Substitutions in a nanobody against a stress-response barrel protein

The target is a stress-response A/B barrel domain-containing protein from a Chloroflexia bacterium.

Target sequence: MFGTIAHATLKPGQEGKLEAQLQDWKRDIRPKIPGPVVNLVGHRAGKLDEVVFIALTQDEATYRKLAEMPEQHQFYLRFNEVFTGEPTWEDVELEWDIRD

Starting nanobody (the binder), numbered sequentially along the chain: QVQLQESGGGLVQAGGSLRLSCAASGNTSRIFAMGWYRQAPGKERELVASIIRGGGTKYADSVKGRFTISRDNAKNTVYLQMNSLKPEDTAVYYCAASNKVGYGGFLTSLDDGGYWGQGTQVTVSS

Folding the sequences together gives this model.
């Protein structure tokens, strides 16, 4: 799987808006992505405003096509409403899946 | 590796225009985002404009409405049209590129996987 691990700082009081945006993503964008998708969102332990998200698709080609979609770009722009500044990104390629 | 070559800098009177170009060469097939940073003397580099492979753009508030970024993906070239120039726009302008895809976002930081040009001077006189 290929994707990103990202970090961002949440604006005070925007937790509900972030959740609503993530549900919009699941409704509107997820159906357009072929294959397995991981999209997990939380925060650094003990730091509720330090959001961490992990976004993965089946392979790099799928991930790059997702990132180029106009709908995905528009979704990304909505992060300005809930985060202070730009998220940081680490593109990752996962080798092994040893989950139960 | 990727090499970035800027051109089009120079001296211009306030209110004037310049067009910067940046051509990427080398292993360019994986470049996702390209853009421009600038650095005035004694200041940190700041993002001016960025464009991703899908065509999405972002601008610094200080240049919005005056600067336009565009990209020719076939030539791996990015352009910055700078209109209504002000003395405050005086800086070294650096072309930047990244293979980093992120969540479909723009250039954020040019750390790992990022490339810089050598810079081109833009000087705006009063």
């Amino acid at each position: 799987m290929f994707g990103t691990i990202a970090h961002a700082t949440l604006k005070p009081g925007q937790e509900g808006k972030l959740e609503a945006q993530l549900q919009d993503w699941k409704r509107d964008i997820r159906p357009k992505i072929p294959g397995p998708v991981v999209n997990l969102v939380g925060h650094r332990a003990g730091k509720l405003d330090e959001v961490v998200f992990i976004a993965l698709t089946q392979d790099e080609a799928t991930y790059r096509k997702l990132a180029e979609m106009p709908e995905q770009h528009q979704f990304y722009l909505r992060f300005n409403e809930v985060f202070t500044g730009e998220p940081t990104w680490e593109d990752v390629e996962l080798e092994w899946d040893i989950r139960d | 590796q990727v090499q970035l070559q800027e051109s089009g800098g120079g001296l211009v009177q306030a209110g004037g225009s310049l067009r910067l170009s940046c051509a990427a060469s080398g292993n360019t097939s994986r470049i996702f985002a390209m853009g421009w940073y600038r650095q005035a003397p004694g200041k940190e580099r700041e993002l001016v404009a960025s464009i991703i492979r899908g065509g999405g753009t972002k601008y610094a508030d200080s240049v919005k409405g005056r600067f336009t970024i565009s990209r020719d993906n076939a030539k791996n070239t990015v352009y910055l049209q700078m209109n209504s120039l002000k003395p405050e726009d005086t800086a070294v302008y650096y072309c930047a590129a990244s293979n980093k895809v992120g969540y479909g976002g723009f250039l954020t930081s040019l750390d790992d996987g990022g490339y810089w040009g050598q810079g081109t001077q833009v000087t705006v006189s009063s």

All structures and effects on binding described here come from computation, not from experiment.

Problem 1. Binder I31, in CDR1, only grazes target R64. What does I31->V do?

Solution. The calculation sees essentially no change, so the starting design remains the running best. V31 makes no lasting contact, while binder T57 gains a backbone hydrogen bond to target H73. Position 31 seems peripheral.

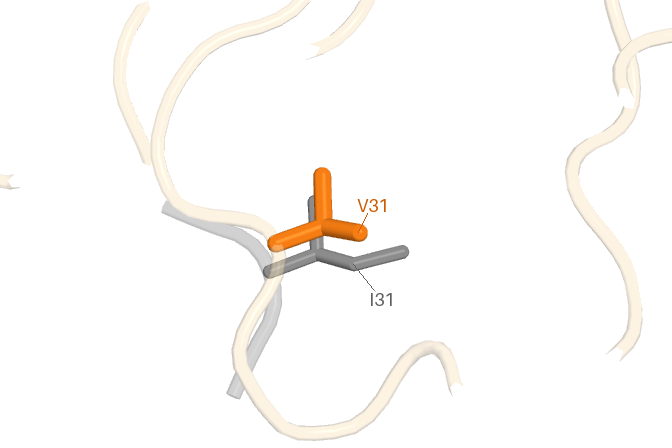
I31->V, with no target residue near enough to draw; close-ups show old side chains gray, new ones orange and target residues blue. Dashes in these pictures mark polar contacts in a single prediction; the discussion ignores those that don't recur across predictions.

Problem 2. Binder R53, in CDR2, packs against and forms a salt bridge with target E68, near the like-charged target R64. In CDR3, the G102 backbone hydrogen-bonds to target Y63 and D91. How does R53->L/G102->E fare?

Solution. It is predicted to bind worse and is dropped. No reliable pose emerges, but glutamate beside target D91 could bring both crowding and repulsion.

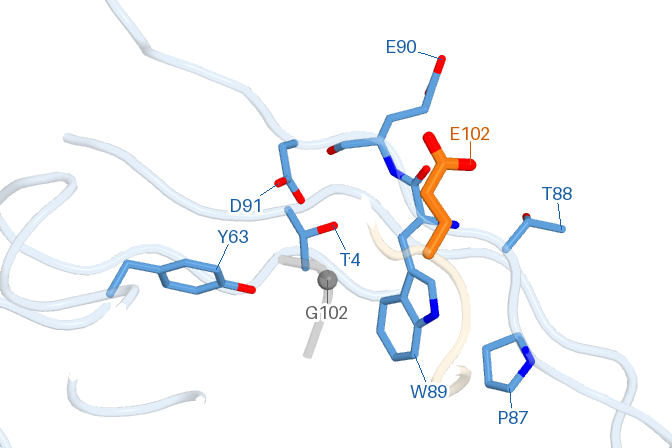
G102->E laid onto the earlier pose, near target Y63, W89 and D91.

Problem 3. Binder G54 in CDR2 brushes target E68. In CDR3, G104 lightly touches target A67, H73 and Y76, and G105 skims Y76. What follows from G54->Y/G104->Y/G105->R?

Solution. The round is expected to hurt and is discarded. The binder's placement becomes uncertain. Large side chains may not fit where these glycines pass the target.

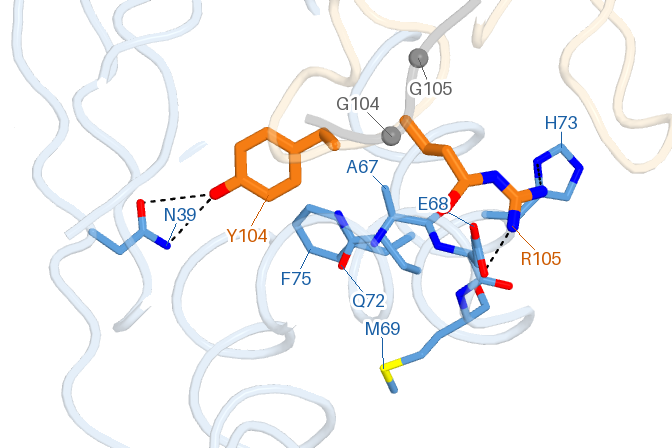
G104->Y/G105->R with target A67, Q72, H73 and F75.

Problem 4. Binder V101, in CDR3, rests against target Y63 and R64, and its backbone hydrogen-bonds to target D91. What is the effect of V101->E?

Solution. This substitution is predicted to weaken binding, so valine stays. Without a trustworthy pose, the likely explanation is that a carboxylate suits nonpolar packing poorly and repels target D91, despite the nearby R64.

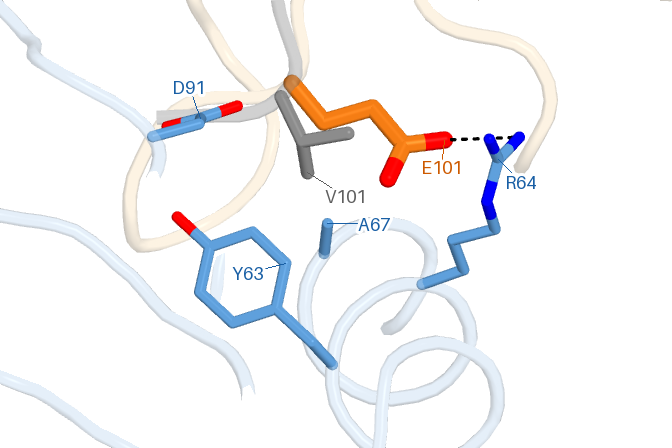
V101->E with target Y63, R64, A67 and D91.

Problem 5. Binder R53 pairs with target E68 while lying close to target R64. What happens with R53->N?

Solution. It scores level with the running best and is not adopted. N53 still packs against target E68. Losing the salt bridge may be offset by relieving repulsion from R64.

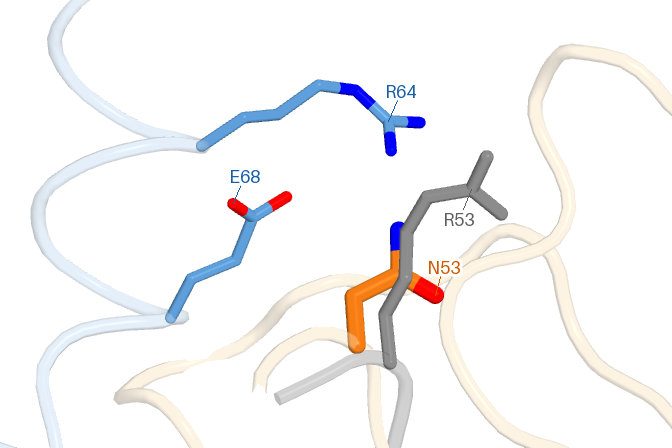
R53->N with target R64 and E68.

Problem 6. Binder V101 leans on target Y63 and R64. How does V101->L compare?

Solution. Predicted binding is about the same, and valine is retained. L101 keeps valine's contacts and reaches target A67, but binder R30 loses a backbone hydrogen bond to target R64. The site appears to tolerate a larger aliphatic group.

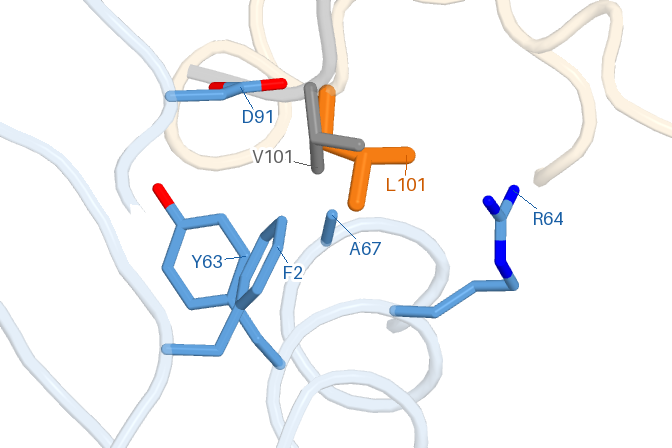
V101->L with target F2, Y63, R64, A67 and D91.

Problem 7. Binder R30, in CDR1, forms a salt bridge with target E60, and G102 bonds to target Y63 and D91. Binder Y103, in CDR3, packs against target F53, A55 and F79 and hydrogen-bonds to N39 and Q72. What about R30->Y/G102->S/Y103->E?

Solution. The calculation disfavors it, and it is set aside with no dependable pose. Putting a charge in a largely nonpolar pocket is a plausible cost, as is losing the salt bridge.

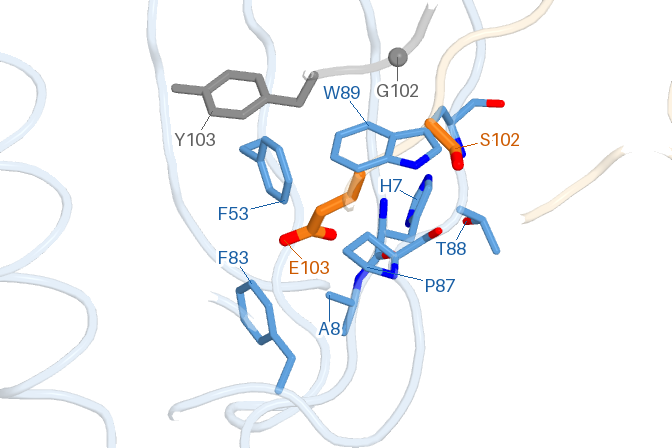
G102->S/Y103->E laid onto the earlier pose, near target F53, F83 and W89.

Problem 8. Binder G56, in CDR2, just reaches target H73, G102 bonds to target Y63 and D91, and Y103 occupies the pocket by target F53. What does G56->L/G102->Q/Y103->L do?

Solution. It scores below the running best and is rejected. The pose is unresolved. Leucine may fill the pocket less well than a ring, or either glycine site may lack room.

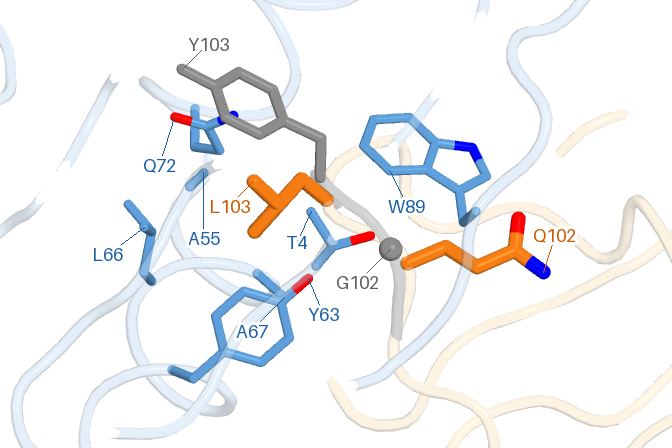
G102->Q/Y103->L with target A55, Y63, Q72 and W89.

Problem 9. Binder F106, in CDR3, lies against the target helix bearing H73, Y76 and L77. What is the result of F106->G?

Solution. It is predicted to strengthen binding and becomes the running best. G106 holds no steady contact, but binder T57 gains a backbone hydrogen bond to target H73 and binder K58 packs against target L77. Binder K100 loses its packing on target W89. The ring may have kept CDR2 from settling against the helix.

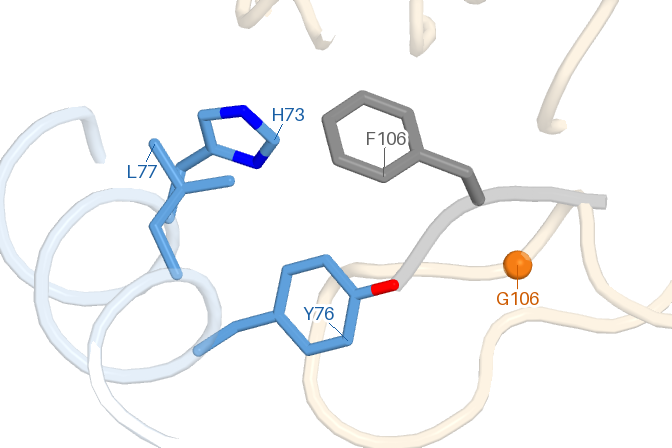
F106->G with target H73, Y76 and L77.

Problem 10. Binder G56 and G102 keep their earlier contacts, while Y103 now also meets target W25, F75 and W89. How does G56->N/G102->R/Y103->R fare?

Solution. It is predicted to bind far worse and is dropped. No credible pose is found. Arginines probably suit neither the aromatic pocket nor the close backbone approach beside it.

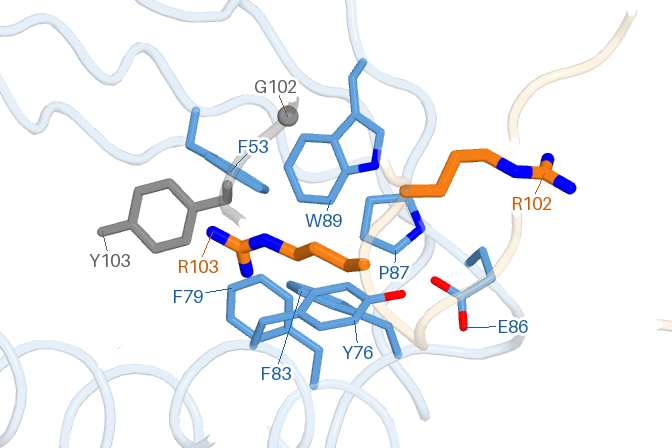
G102->R/Y103->R laid onto the earlier pose, near target F53, F79 and W89.

Problem 11. Binder G54 skims target E68, and G105 makes faint contact with target Y76 and W89. What follows from G54->Y/G105->I?

Solution. The pair is strongly disfavored by the calculation and is not kept. The model cannot place the binder with confidence. These glycines may supply clearance or backbone shapes that bulky residues cannot.

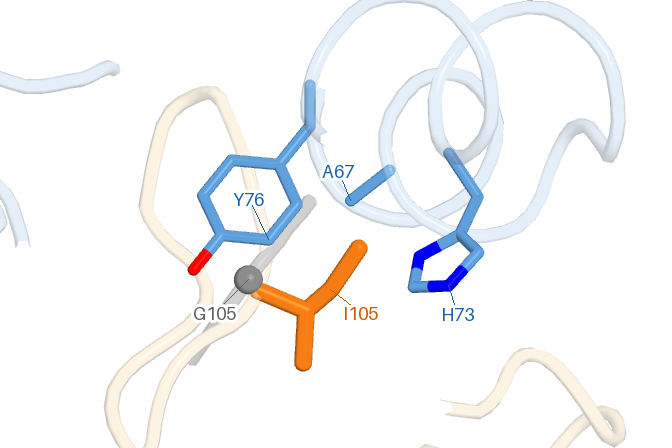
G105->I with target A67, H73 and Y76.

Problem 12. In CDR2, binder I52 packs against target H73 and G54 brushes target E68, while V101 rests on target Y63 and R64. What about I52->F/G54->R/V101->R?

Solution. It scores far below the running best, which stands. The pose is uncertain. Binder R101 might repel target R64, though added bulk in CDR2 could matter as much.

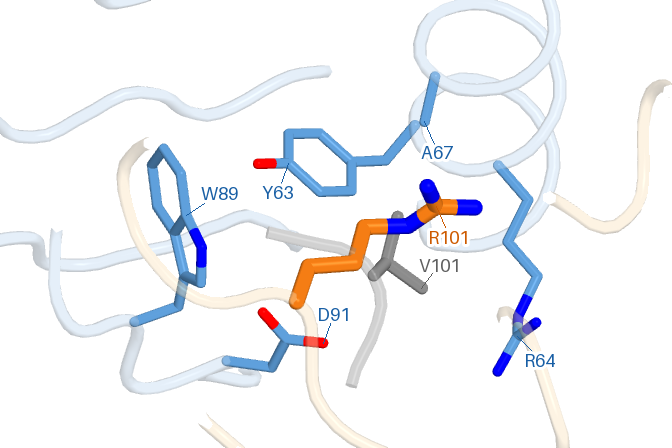
V101->R laid onto the earlier pose, near target Y63, R64 and D91.

Problem 13. Binder K58 touches target L77 and forms a salt bridge with target E86. Binder K100, in CDR3, hydrogen-bonds to the target W89 backbone, and Y103 fills the pocket. What does K58->H/K100->G/Y103->D do?

Solution. It is expected to hurt greatly and is discarded, with no reliable pose. Both lysines' polar contacts are probably lost, and burying aspartate among aromatic rings would be costly.

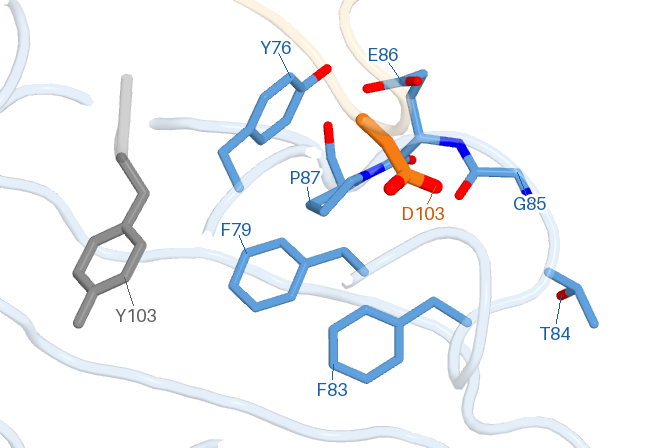
Y103->D laid onto the earlier pose, near target Y76, F79 and F83.

Problem 14. Binder R30 pairs with target E60, G102 bonds to target Y63 and D91, and G105 grazes target Y76 and W89. How does R30->K/G102->K/G105->R compare?

Solution. Predicted binding is much weaker, so the variant is left behind. Its placement is unclear. Lysine preserves the charge at 30, which makes the glycine replacements the likelier cause.

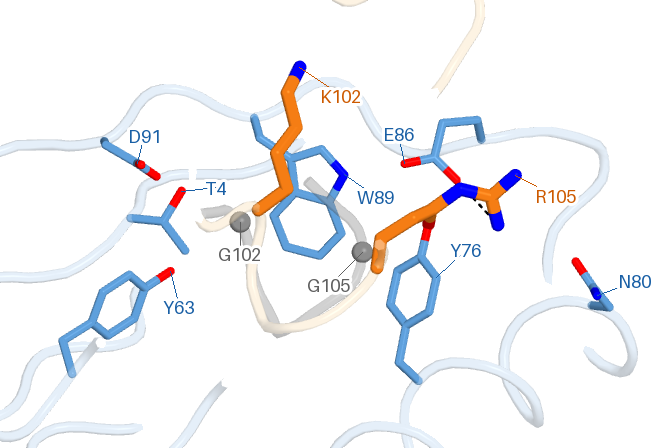
G102->K/G105->R with target Y63, Y76, W89 and D91.

Problem 15. Binder R53 lies against target E68, V101 against target Y63 and R64, and Y103 hydrogen-bonds to target W25 and N39 within the pocket. What is the effect of R53->N/V101->I/Y103->F?

Solution. The combination is favored by the calculation and becomes the running best. N53 still touches target E68, I101 additionally reaches target F2, and binder K100 packs against target W89 again. F103 gives up the hydroxyl's hydrogen bonds but keeps the ring packing and its backbone bond to target Q72. Better nonpolar fit may explain the gain, though no single substitution can be credited.

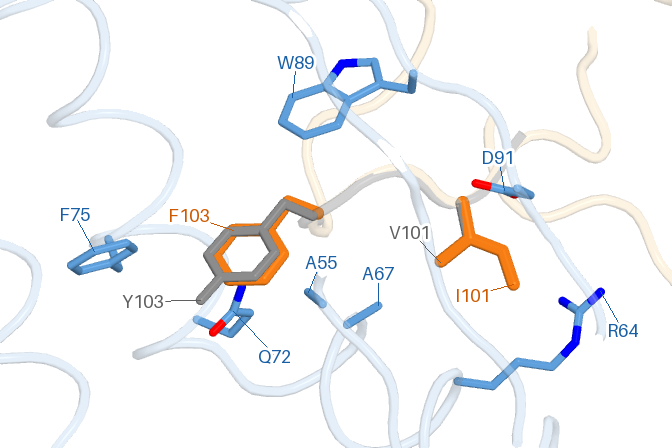
V101->I/Y103->F with target A55, R64, F75 and W89.

Problem 16. Binder G54 and G56 lightly touch target E68 and H73 respectively, and F103 sits in the pocket. What happens with G54->T/G56->E/F103->Y?

Solution. The calculation strongly disfavors this round, and it is rejected without a dependable pose. Since tyrosine fitted at 103 earlier, suspicion falls mainly on replacing the CDR2 glycines.

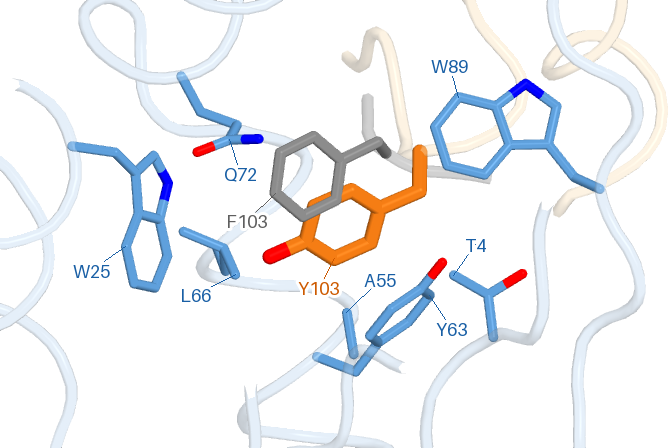
F103->Y with target W25, A55, Q72 and W89.

Problem 17. The backbone of binder G104 hydrogen-bonds to target H73, while G106 has no persistent contact. What follows from G104->M/G106->A?

Solution. It is predicted to bind much worse and is dropped. A106 touches target Y76, and M104 takes up contacts with target W25, Q72, F75 and F79. Binder F103 leaves target A55 for A6 and P87, while binder I52 loses target H73 and binder K58 its hydrogen bond to target Y76. Methionine seems to compete for the pocket and shift the loop.

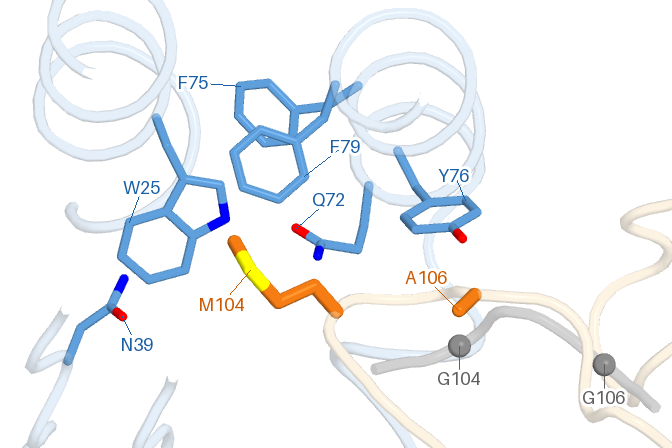
G104->M/G106->A with the old binder laid onto the new pose, near target W25, F75, Y76 and F79.

Problem 18. Binder G106 makes no lasting contact, and T108, also in CDR3, packs against target E86. How does G106->A/T108->L fare?

Solution. The pair is expected to help and is carried forward. A106 packs against target W89. L108 has no steady contact, but binder L107 gains a backbone hydrogen bond to target E86. The loop may be better seated, though the two contributions cannot be separated. Alanine's fit here points to M104 as the trouble in round 17.

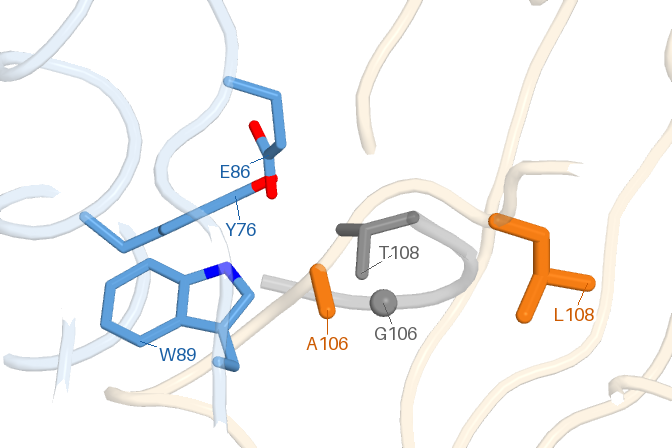
G106->A/T108->L with target Y76, E86 and W89.

The best design overall carries R53->N/V101->I/Y103->F/F106->A/T108->L. It scores far above the start, and its modelled interface is moderately confident.

Final sequence: QVQLQESGGGLVQAGGSLRLSCAASGNTSRIFAMGWYRQAPGKERELVASIINGGGTKYADSVKGRFTISRDNAKNTVYLQMNSLKPEDTAVYYCAASNKIGFGGALLSLDDGGYWGQGTQVTVSS

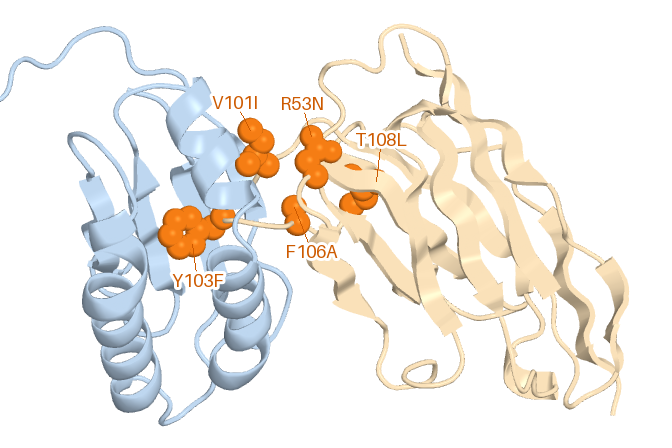
The final complex, with the target pale blue, the binder pale orange and side chains that differ from the start as orange spheres.

Against this target, the predictions favor an interface centered on CDR3. Binder position 103 suits an aromatic ring, which packs among target W25, F53, A55, F75, F79 and W89 and needs no hydroxyl. Position 101 suits an aliphatic side chain against target F2, Y63 and R64. Glycines at 102 and 104 bring the backbone close enough to hydrogen-bond with target Y63, D91 and H73. A small residue is favored at 106, apparently letting binder I52, T57 and K58 settle on the target helix from H73 to L77.

Around this core, the best model keeps binder R30 and K58 paired with target E60 and E86, and binder K100 and L107 hydrogen-bonded to target W89 and E86. Position 53 does not appear to need a charge.

The predictions argue against charges at 101 or 103, a bulky ring at 106, and replacing the glycines at 54, 56, 102, 104 or 105. Those glycines are only ever changed alongside other substitutions, so the case for each one is less certain than the overall pattern.